Interviewer: The target is a response regulator from Actinoplanes.

Target sequence: MADILVAENVLDLQDVLRRLFQRARHEVRVTGNGTDTLEQALEQAPDLLVMNPALPEIDGLEVCRRLRADLRTRDVPILILSVHQYPAEKDAARQAGADEYLGKPFHPAELLSRARVLLARNTG

Starting nanobody, numbered sequentially: QVQLQESGGGLVQAGGSLRLSCAASGNTSSILIIGWYRQAPGKEREFVAGIIFEFDRYADSVKGRFTISRDNAKNTVYLQMNSLKPEDTAVYYCAARTWYSPDSYWGQGTQVTVSS

Co-folded model of the target and the binder:
């Protein structure tokens, strides 16, 4: 069981992501913009952040940079979910501090598998 | 690049059943959400039912009476409407959203009329 923060501004997808991780027996917090994502992560560092990089207010790559700059959150695993599939976008996410990048469209099983790997890093 | 075409509407007596079909064509692999909305005369279009991944959702007013389903081999989504009431009278629209745009694709609508 882990604490997962899901940052996604498309509300139907946000709800489905929450339900997918809850069915996998995780505790889930959801946010719809970068400001709330940063605030909630800094208040209580999640075990995993799953994030759309195209968040309103503060964009997701800037959220990554700020989390990496703060001692409370600099080791939080970050999984980016994005429609962008070009190498430059992947490289920008990695340089901002993301650990994994999963392209949309994706299958739910692939998301859960990637999340499991990232969560295992924290215990090892 | 997604086209939606509804069928199956008609006139039915209260308590009856009707099944609507929505055939999707074009770039159907891009669809994230597909479902049904309805609009009664003089009212705003309202959500009825939808599918995203393996999850279905229903408006409170239709829970227990309507069932959404799909046949992926035919790229078709169905709305089974049971225990129909006069207040279900509306034009029913199939709608889809893709992974790539917040904008919805809409069909032309099919009329459902439930008489007393």
């Amino acid at each position: 069981m882990a604490d997962i923060l899901v940052a996604e501004n498309v509300l139907d997808l946000q709800d489905v992501l929450r339900r997918l991780f809850q069915r996998a027996r995780h505790e889930v917090r959801v946010t719809g913009n970068g400001t709330d994502t940063l605030e909630q992560a800094l208040e209580q560092a999640p075990d995993l952040l799953v994030m759309n990089p195209a968040l309103p207010e503060i964009d997701g790559l800037e959220v990554c940079r700020r989390l990496r700059a703060d001692l409370r959150t600099r080791d939080v695993p970050i999984l980016i979910l994005s429609v962008h599939q070009y190498p430059a976008e992947k490289d920008a996410a990695r340089q901002a501090g993301a650990d994994e990048y999963l392209g949309k469209p994706f299958h739910p099983a692939e998301l859960l598998s990637r999340a499991r790997v990232l969560l295992a890093r924290n215990t090892g | 690049q997604v086209q939606l075409q509804e069928s199956g509407g008609g006139l039915v007596q209260a308590g009856g059943s009707l099944r609507l079909s929505c055939a999707a064509s074009g770039n159907t692999s891009s669809i994230l959400i597909i479902g049904w909305y309805r609009q009664a005369p003089g009212k705003e279009r309202e959500f009825v039912a939808g599918i995203i991944f393996e999850f279905d959702r229903y408006a409170d007013s239709v829970k227990g009476r309507f069932t959404i389903s799909r046949d992926n081999a035919k790229n078709t989504v169905y709305l089974q409407m049971n225990s129909l009431k006069p207040e279900d009278t509306a034009v029913y629209y199939c709608a889809a959203r893709t992974w790539y745009s917040p904008d919805s694709y809409w069909g032309q609508g099919t009329q459902v009329t439930v008489s007393s």

Designer: All structures and outcomes here are computed predictions, not measurements, and real binding may differ.

Interviewer: Should I expect R57Y+W99V in the nanobody to boost binding?

Designer: No, expect a steep decline. In the starting design, our template, R57 forms a salt bridge with target D12, and W99 rests against target K104, P105 and F106. The variant has no reliable placement, and either loss could be responsible.

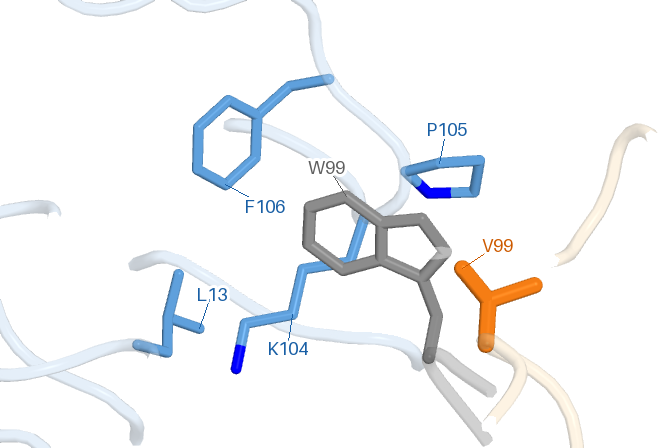
W99V overlaid on the template's pose, with the old side chain gray, the new one orange, and target L13, K104, P105 and F106 blue. The close-ups each come from a single predicted structure, whose polar contacts are dashed; only those that persist from model to model count as bonds in the text.

Interviewer: What's the verdict on I52L+F53L+W99S+Y100K?

Designer: Unfavourable, with much weaker predicted binding. I52 and F53 cover the area around target V16, while W99 and Y100 meet the loop containing target P105. Removing three aromatics probably strips away too much nonpolar surface, and no convincing pose remains.

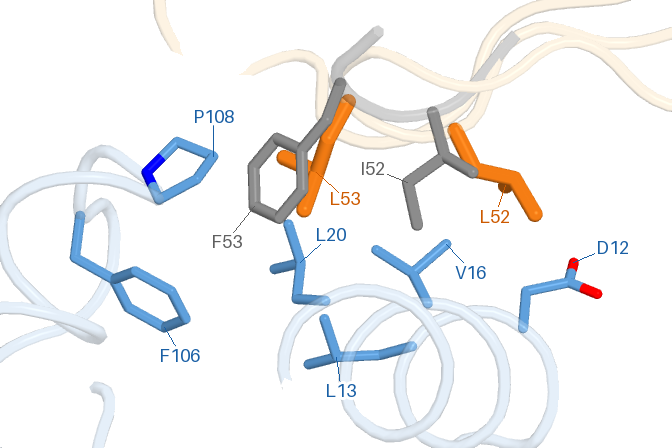
F53L and I52L on the template's pose, near target L13, V16, F106 and P108.

Interviewer: Is binding gained or reduced with E54D+D56T?

Designer: Gained, in the prediction. The shorter D54 keeps the salt bridge from CDR2 to target R23. Where D56 only grazes target R19, T56 makes a backbone hydrogen bond to it, although binder I52 loses touch with target L13. The loop may sit better against the arginines, but neither substitution can take sole credit. This becomes the template.

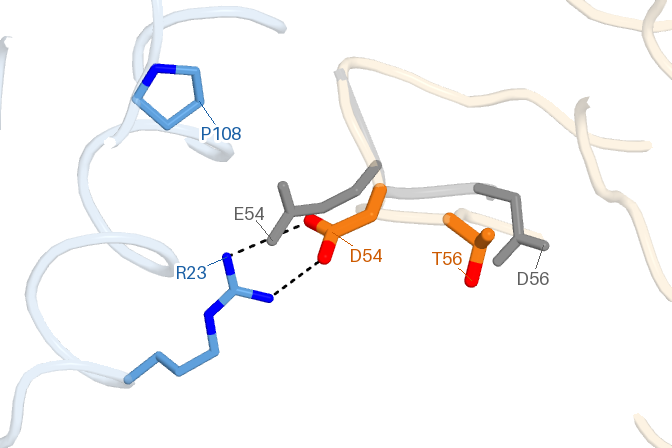
E54D and D56T, with target R23 and P108.

Interviewer: Is D54E+R57Y+R97M+W99M a help, a hindrance, or neither?

Designer: A major predicted hindrance. R57 and R97 both pair with target D12, and their replacements are uncharged. Methionine also lacks the broad ring that W99 lays against target L13 and K104 to F106. These losses may explain why no dependable pose emerges.

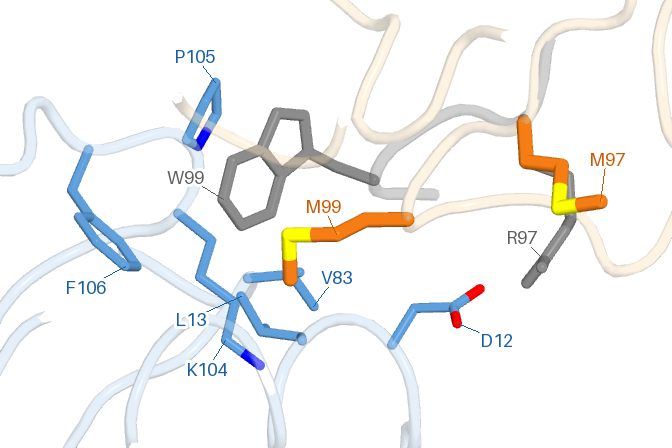
W99M and R97M on the template's pose, near target D12, L13 and K104 to F106.

Interviewer: I'm tempted to drop F55L+Y100L. Would I miss a better binder?

Designer: No, drop it; predicted binding falls sharply. F55 lies along a target helix, touching V16, R19, L20 and R23, while Y100 only brushes the target's loops. Leucine may cover that helix less well, but the pose is uncertain and the two effects can't be separated.

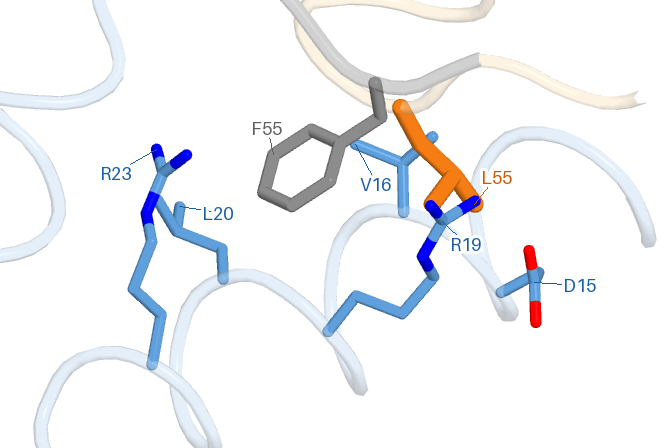
F55L on the template's pose, beside target V16, R19, L20 and R23.

Interviewer: Should I expect F53W to boost binding?

Designer: Yes, a boost is predicted. Tryptophan touches the same target residues as phenylalanine: V16, F106 and P108. Its larger ring plausibly fills this hydrophobic patch more completely. W53 joins the template.

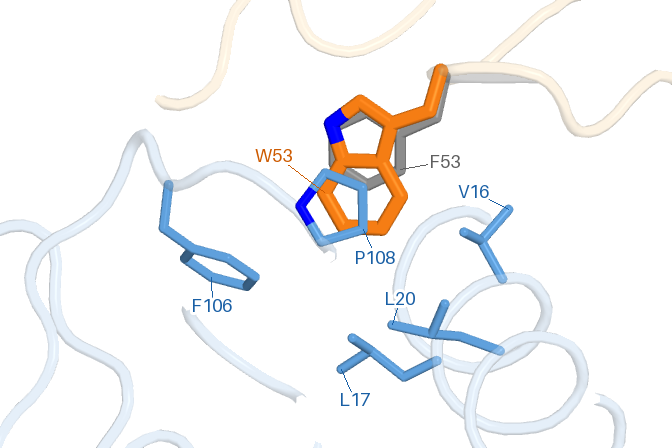
F53W among target V16, L17, L20, F106 and P108.

Interviewer: What's the verdict on I34M+D103E?

Designer: Neutral. Predicted binding is about the same. Neither position, in CDR1 and CDR3 respectively, makes lasting contact with the target before or after, and the template stays.

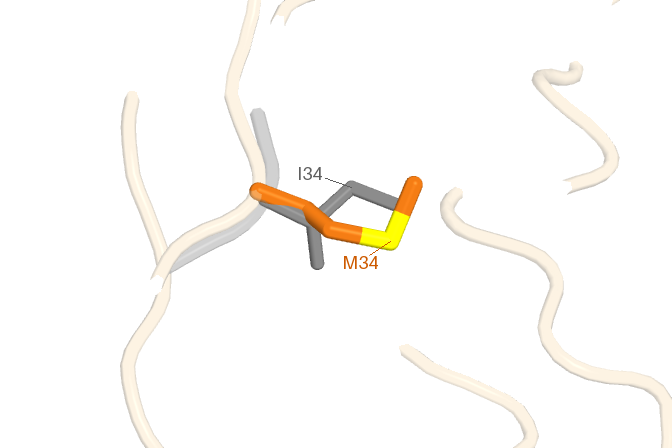
I34M, with no target residue close enough to show.

Interviewer: Is binding gained or reduced with T28I?

Designer: Neither; it's essentially unchanged in the model. Neither threonine nor isoleucine engages the target from this CDR1 position, so the added hydrophobic surface apparently finds no partner. T28 stays.

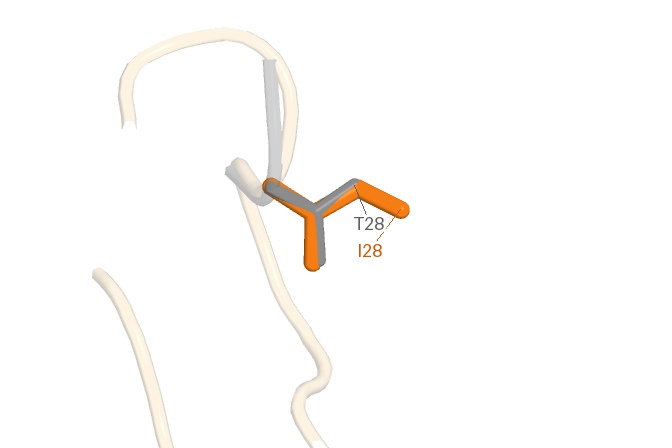
T28I, with no target residue within drawing range.

Interviewer: Could you give me your verdict on R57L+R97H+W99Q+Y100T: help, hindrance or neither?

Designer: A hindrance, as modelled, and the nanobody sits differently. L57 trades the salt bridge to target D12 for contact with target V16, R19 and L20. H97 also loses its bridge, instead touching target V10, D12 and L13 and hydrogen bonding to D12 and K104. Q99 retains only target P105, and T100 just skims target V83. The new contacts seem not to repay the lost charge pairing and aromatic packing.

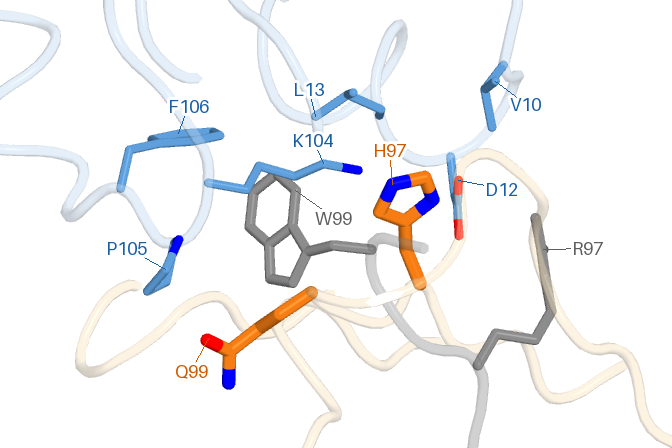
W99Q and R97H, with target V10, D12, L13 and K104 to F106.

Interviewer: Would dropping W99S+Y100W mean missing a better binder?

Designer: No, expect far weaker binding. S99 loses hold of the target, while W100 reaches beyond target V83 to L13, K104 and F106. Binder W53 gains target L20, and binder I33 loses target D12. A tryptophan next door apparently can't stand in for W99, though the contacts don't explain so large a drop.

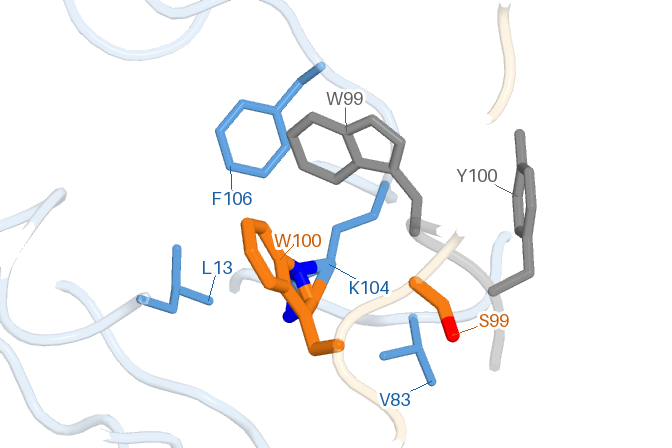
Y100W and W99S, with the old binder laid onto the new pose, near target L13, V83, K104 and F106.

Interviewer: Should I expect a boost from L32F+W53F+D54E+T56D?

Designer: No, expect a large decline, with no trustworthy pose. This undoes both earlier gains in CDR2 and enlarges L32, which touches target L13. The reversions probably cost something, and phenylalanine may also fit poorly at 32.

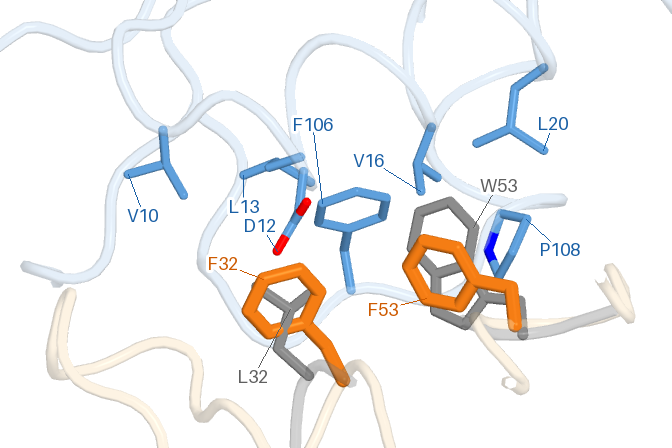
W53F and L32F, near target L13, V16, F106 and P108.

Interviewer: What's the verdict on F55N+Y100F?

Designer: Unfavourable, with far weaker predicted binding and an unsettled pose. Y100, against target V83, loses only a hydroxyl, whereas F55 gives way to a small polar group ill suited to target V16 and L20. I suspect F55N, though it isn't tested alone.

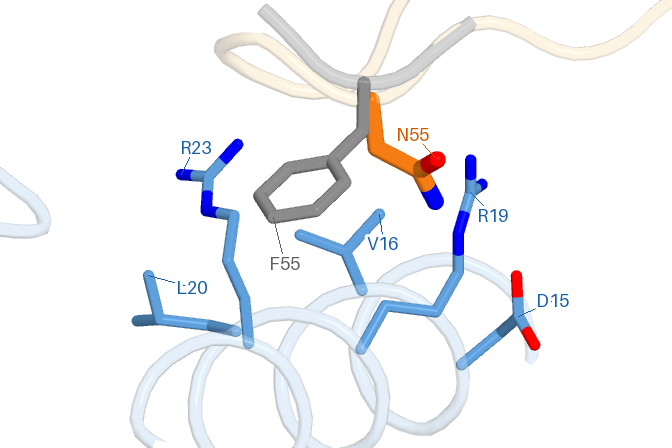
F55N on the template's pose, beside target V16, R19, L20 and R23.

Interviewer: Is binding gained or reduced with I52V?

Designer: Neither, by prediction. Valine, one carbon smaller, keeps the contact with target V16 and gives up the one with target D12, suggesting that the latter matters little. The template keeps I52.

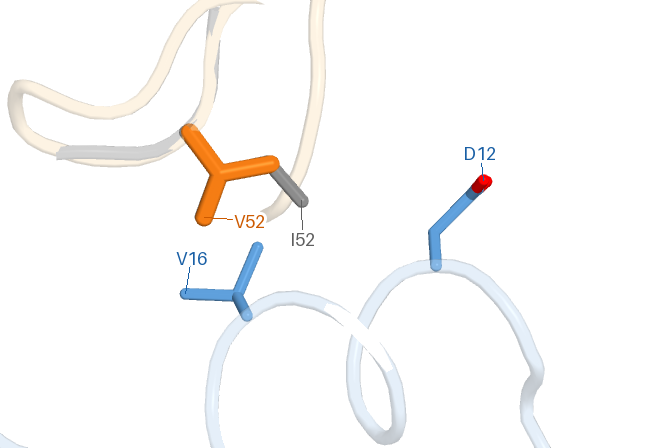
I52V beside target D12 and V16.

Interviewer: Does L32S+F55S+R57E+Y100I help, hinder or do neither?

Designer: It's predicted to hinder badly. The serines remove nonpolar side chains from target L13, V16 and L20, and isoleucine replaces the ring at target V83. R57E puts a negative charge where a positive one pairs with target D12. Any of these could explain the lack of a clear pose.

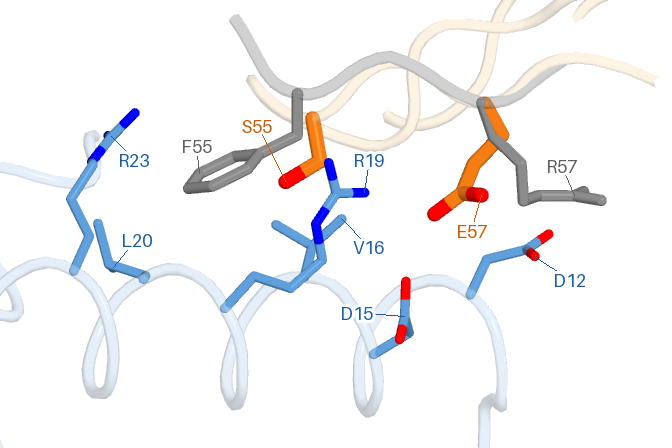
F55S and R57E on the template's pose, near target D12, D15, V16 and R19.

Interviewer: I'm tempted to drop L32I+I52F from the panel. Would that be a loss?

Designer: No, modelled binding declines steeply. I32 lets go of target L13. F52 picks up that residue and keeps target V16 but loses target D12, while binder W53 gains target L20. The contacts alone don't explain the size of the decline; the ring at 52 may be too bulky.

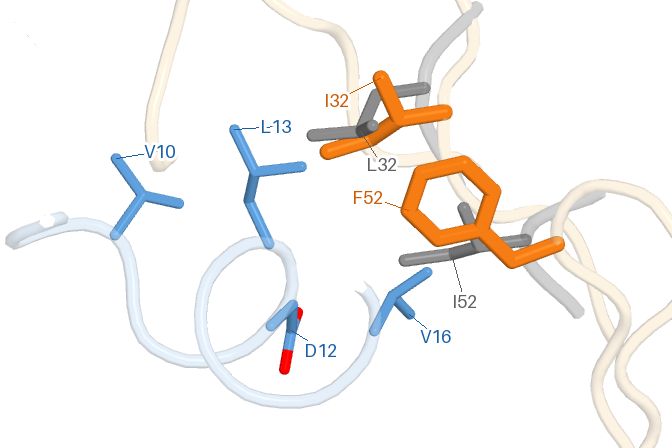
I52F and L32I, with target V10, D12, L13 and V16.

Interviewer: Should I expect I33Y+I34M+S101G+S104Y to boost binding?

Designer: Yes, a boost is expected, though the substituted positions don't explain it. Y33 touches target D12 more lightly than I33, and binder positions 34, 101 and 104 have no stable contact before or after. Elsewhere, W53 gains target L17 and R57 loses its bridge to target D12, so the loops may settle differently. All four substitutions enter the template together.

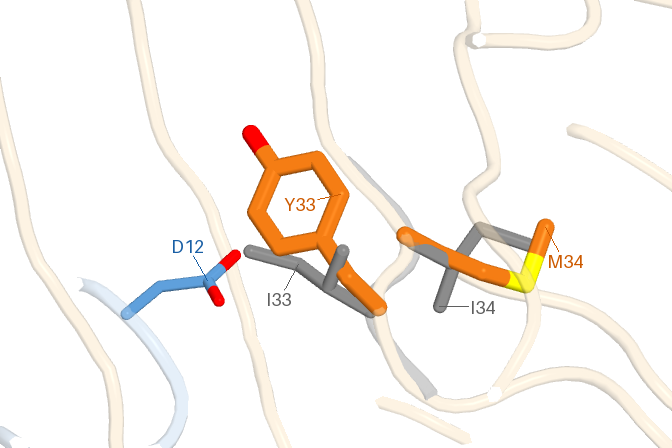
I33Y and I34M, with target D12.

Interviewer: What's the verdict on I52F+W53S+F55Y+Y100E?

Designer: Strongly unfavourable for predicted binding, with no reliable pose. Serine can hardly match the reach of W53 across target V16, L17, F106 and P108, and glutamate brings charge to nonpolar target V83. Extra bulk at 52 and 55, both against target V16, may contribute.

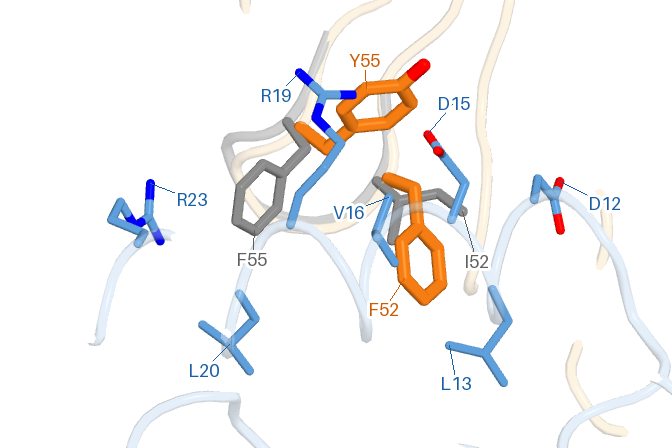
F55Y and I52F on the template's pose, near target D12, V16, R19 and L20.

Interviewer: Is binding gained or reduced with I52W+W53I+F55Y+W99A?

Designer: Greatly reduced, according to the model, which can't place it with confidence. Both tryptophans that meet target F106 are gone, and larger side chains at 52 and 55 may crowd target V16 rather than compensate.

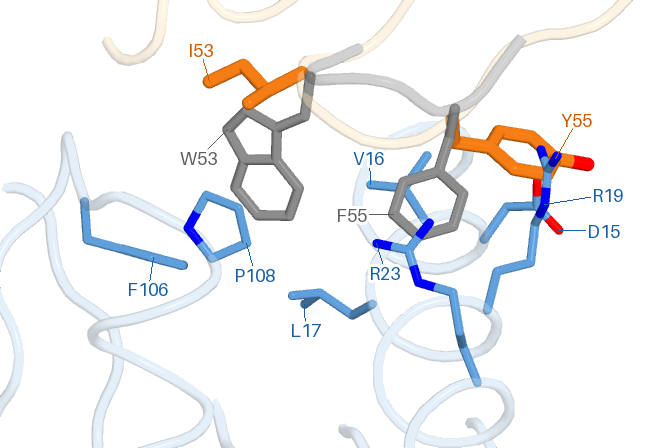
W53I and F55Y on the template's pose, near target V16, L17, R19 and F106.

Interviewer: Is W53L+F55I a help, a hindrance, or neither?

Designer: A large predicted hindrance, again without a credible pose. The template's two rings share target V16 and extend to target F106 and R23 respectively. Both replacements are hydrophobic, so size or flatness probably matters too.

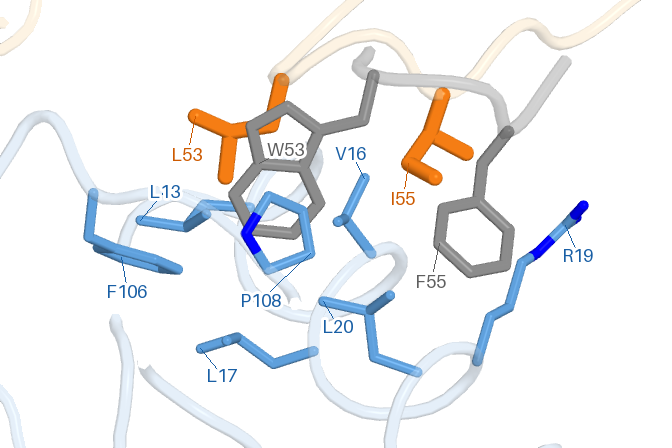
W53L and F55I, near target V16, L17, L20, F106 and P108.

Interviewer: Which design comes out best?

Designer: The one carrying I33Y+I34M+F53W+E54D+D56T+S101G+S104Y. It is predicted to bind far better than the start, with a confidently modelled interface.

Its sequence: QVQLQESGGGLVQAGGSLRLSCAASGNTSSILYMGWYRQAPGKEREFVAGIIWDFTRYADSVKGRFTISRDNAKNTVYLQMNSLKPEDTAVYYCAARTWYGPDYYWGQGTQVTVSS

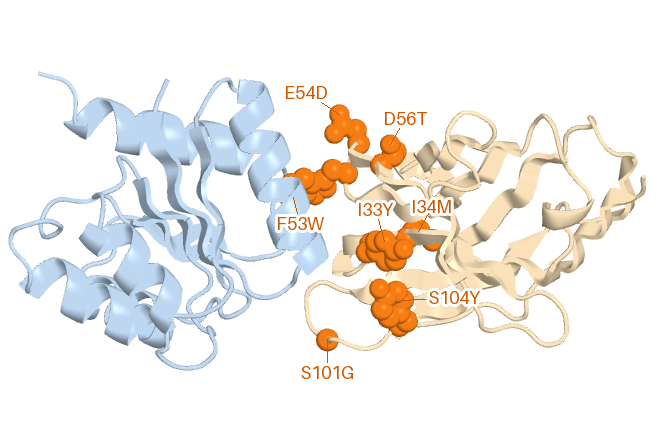
The final complex, with the target pale blue, the binder pale orange, and side chains that differ from the start as orange spheres.

Interviewer: So what does this target want from a binder?

Designer: The predictions favour broad aromatic side chains on its hydrophobic face: W53 against target V16, L17, F106 and P108, F55 along target V16, R19, L20 and R23, and W99 against target L13 and K104 to F106. Only tryptophan at 53 is isolated as a gain. Beside these, L32 meets target L13, Y100 meets target V83, and position 52 suits a compact isoleucine or valine against target V16.

Around that core, they favour complementary polar groups: D54 pairs with target R23, T56 makes a backbone hydrogen bond to target R19, and R97 pairs with target D12. R57 ends up bridging to target D15, though close to the like charge of target R19.

They argue against shrinking the rings at 53, 55 and 99 or making them polar, adding bulk at 52, and removing the arginines' charge. Those warnings come from combined substitutions, so each position's share remains an inference.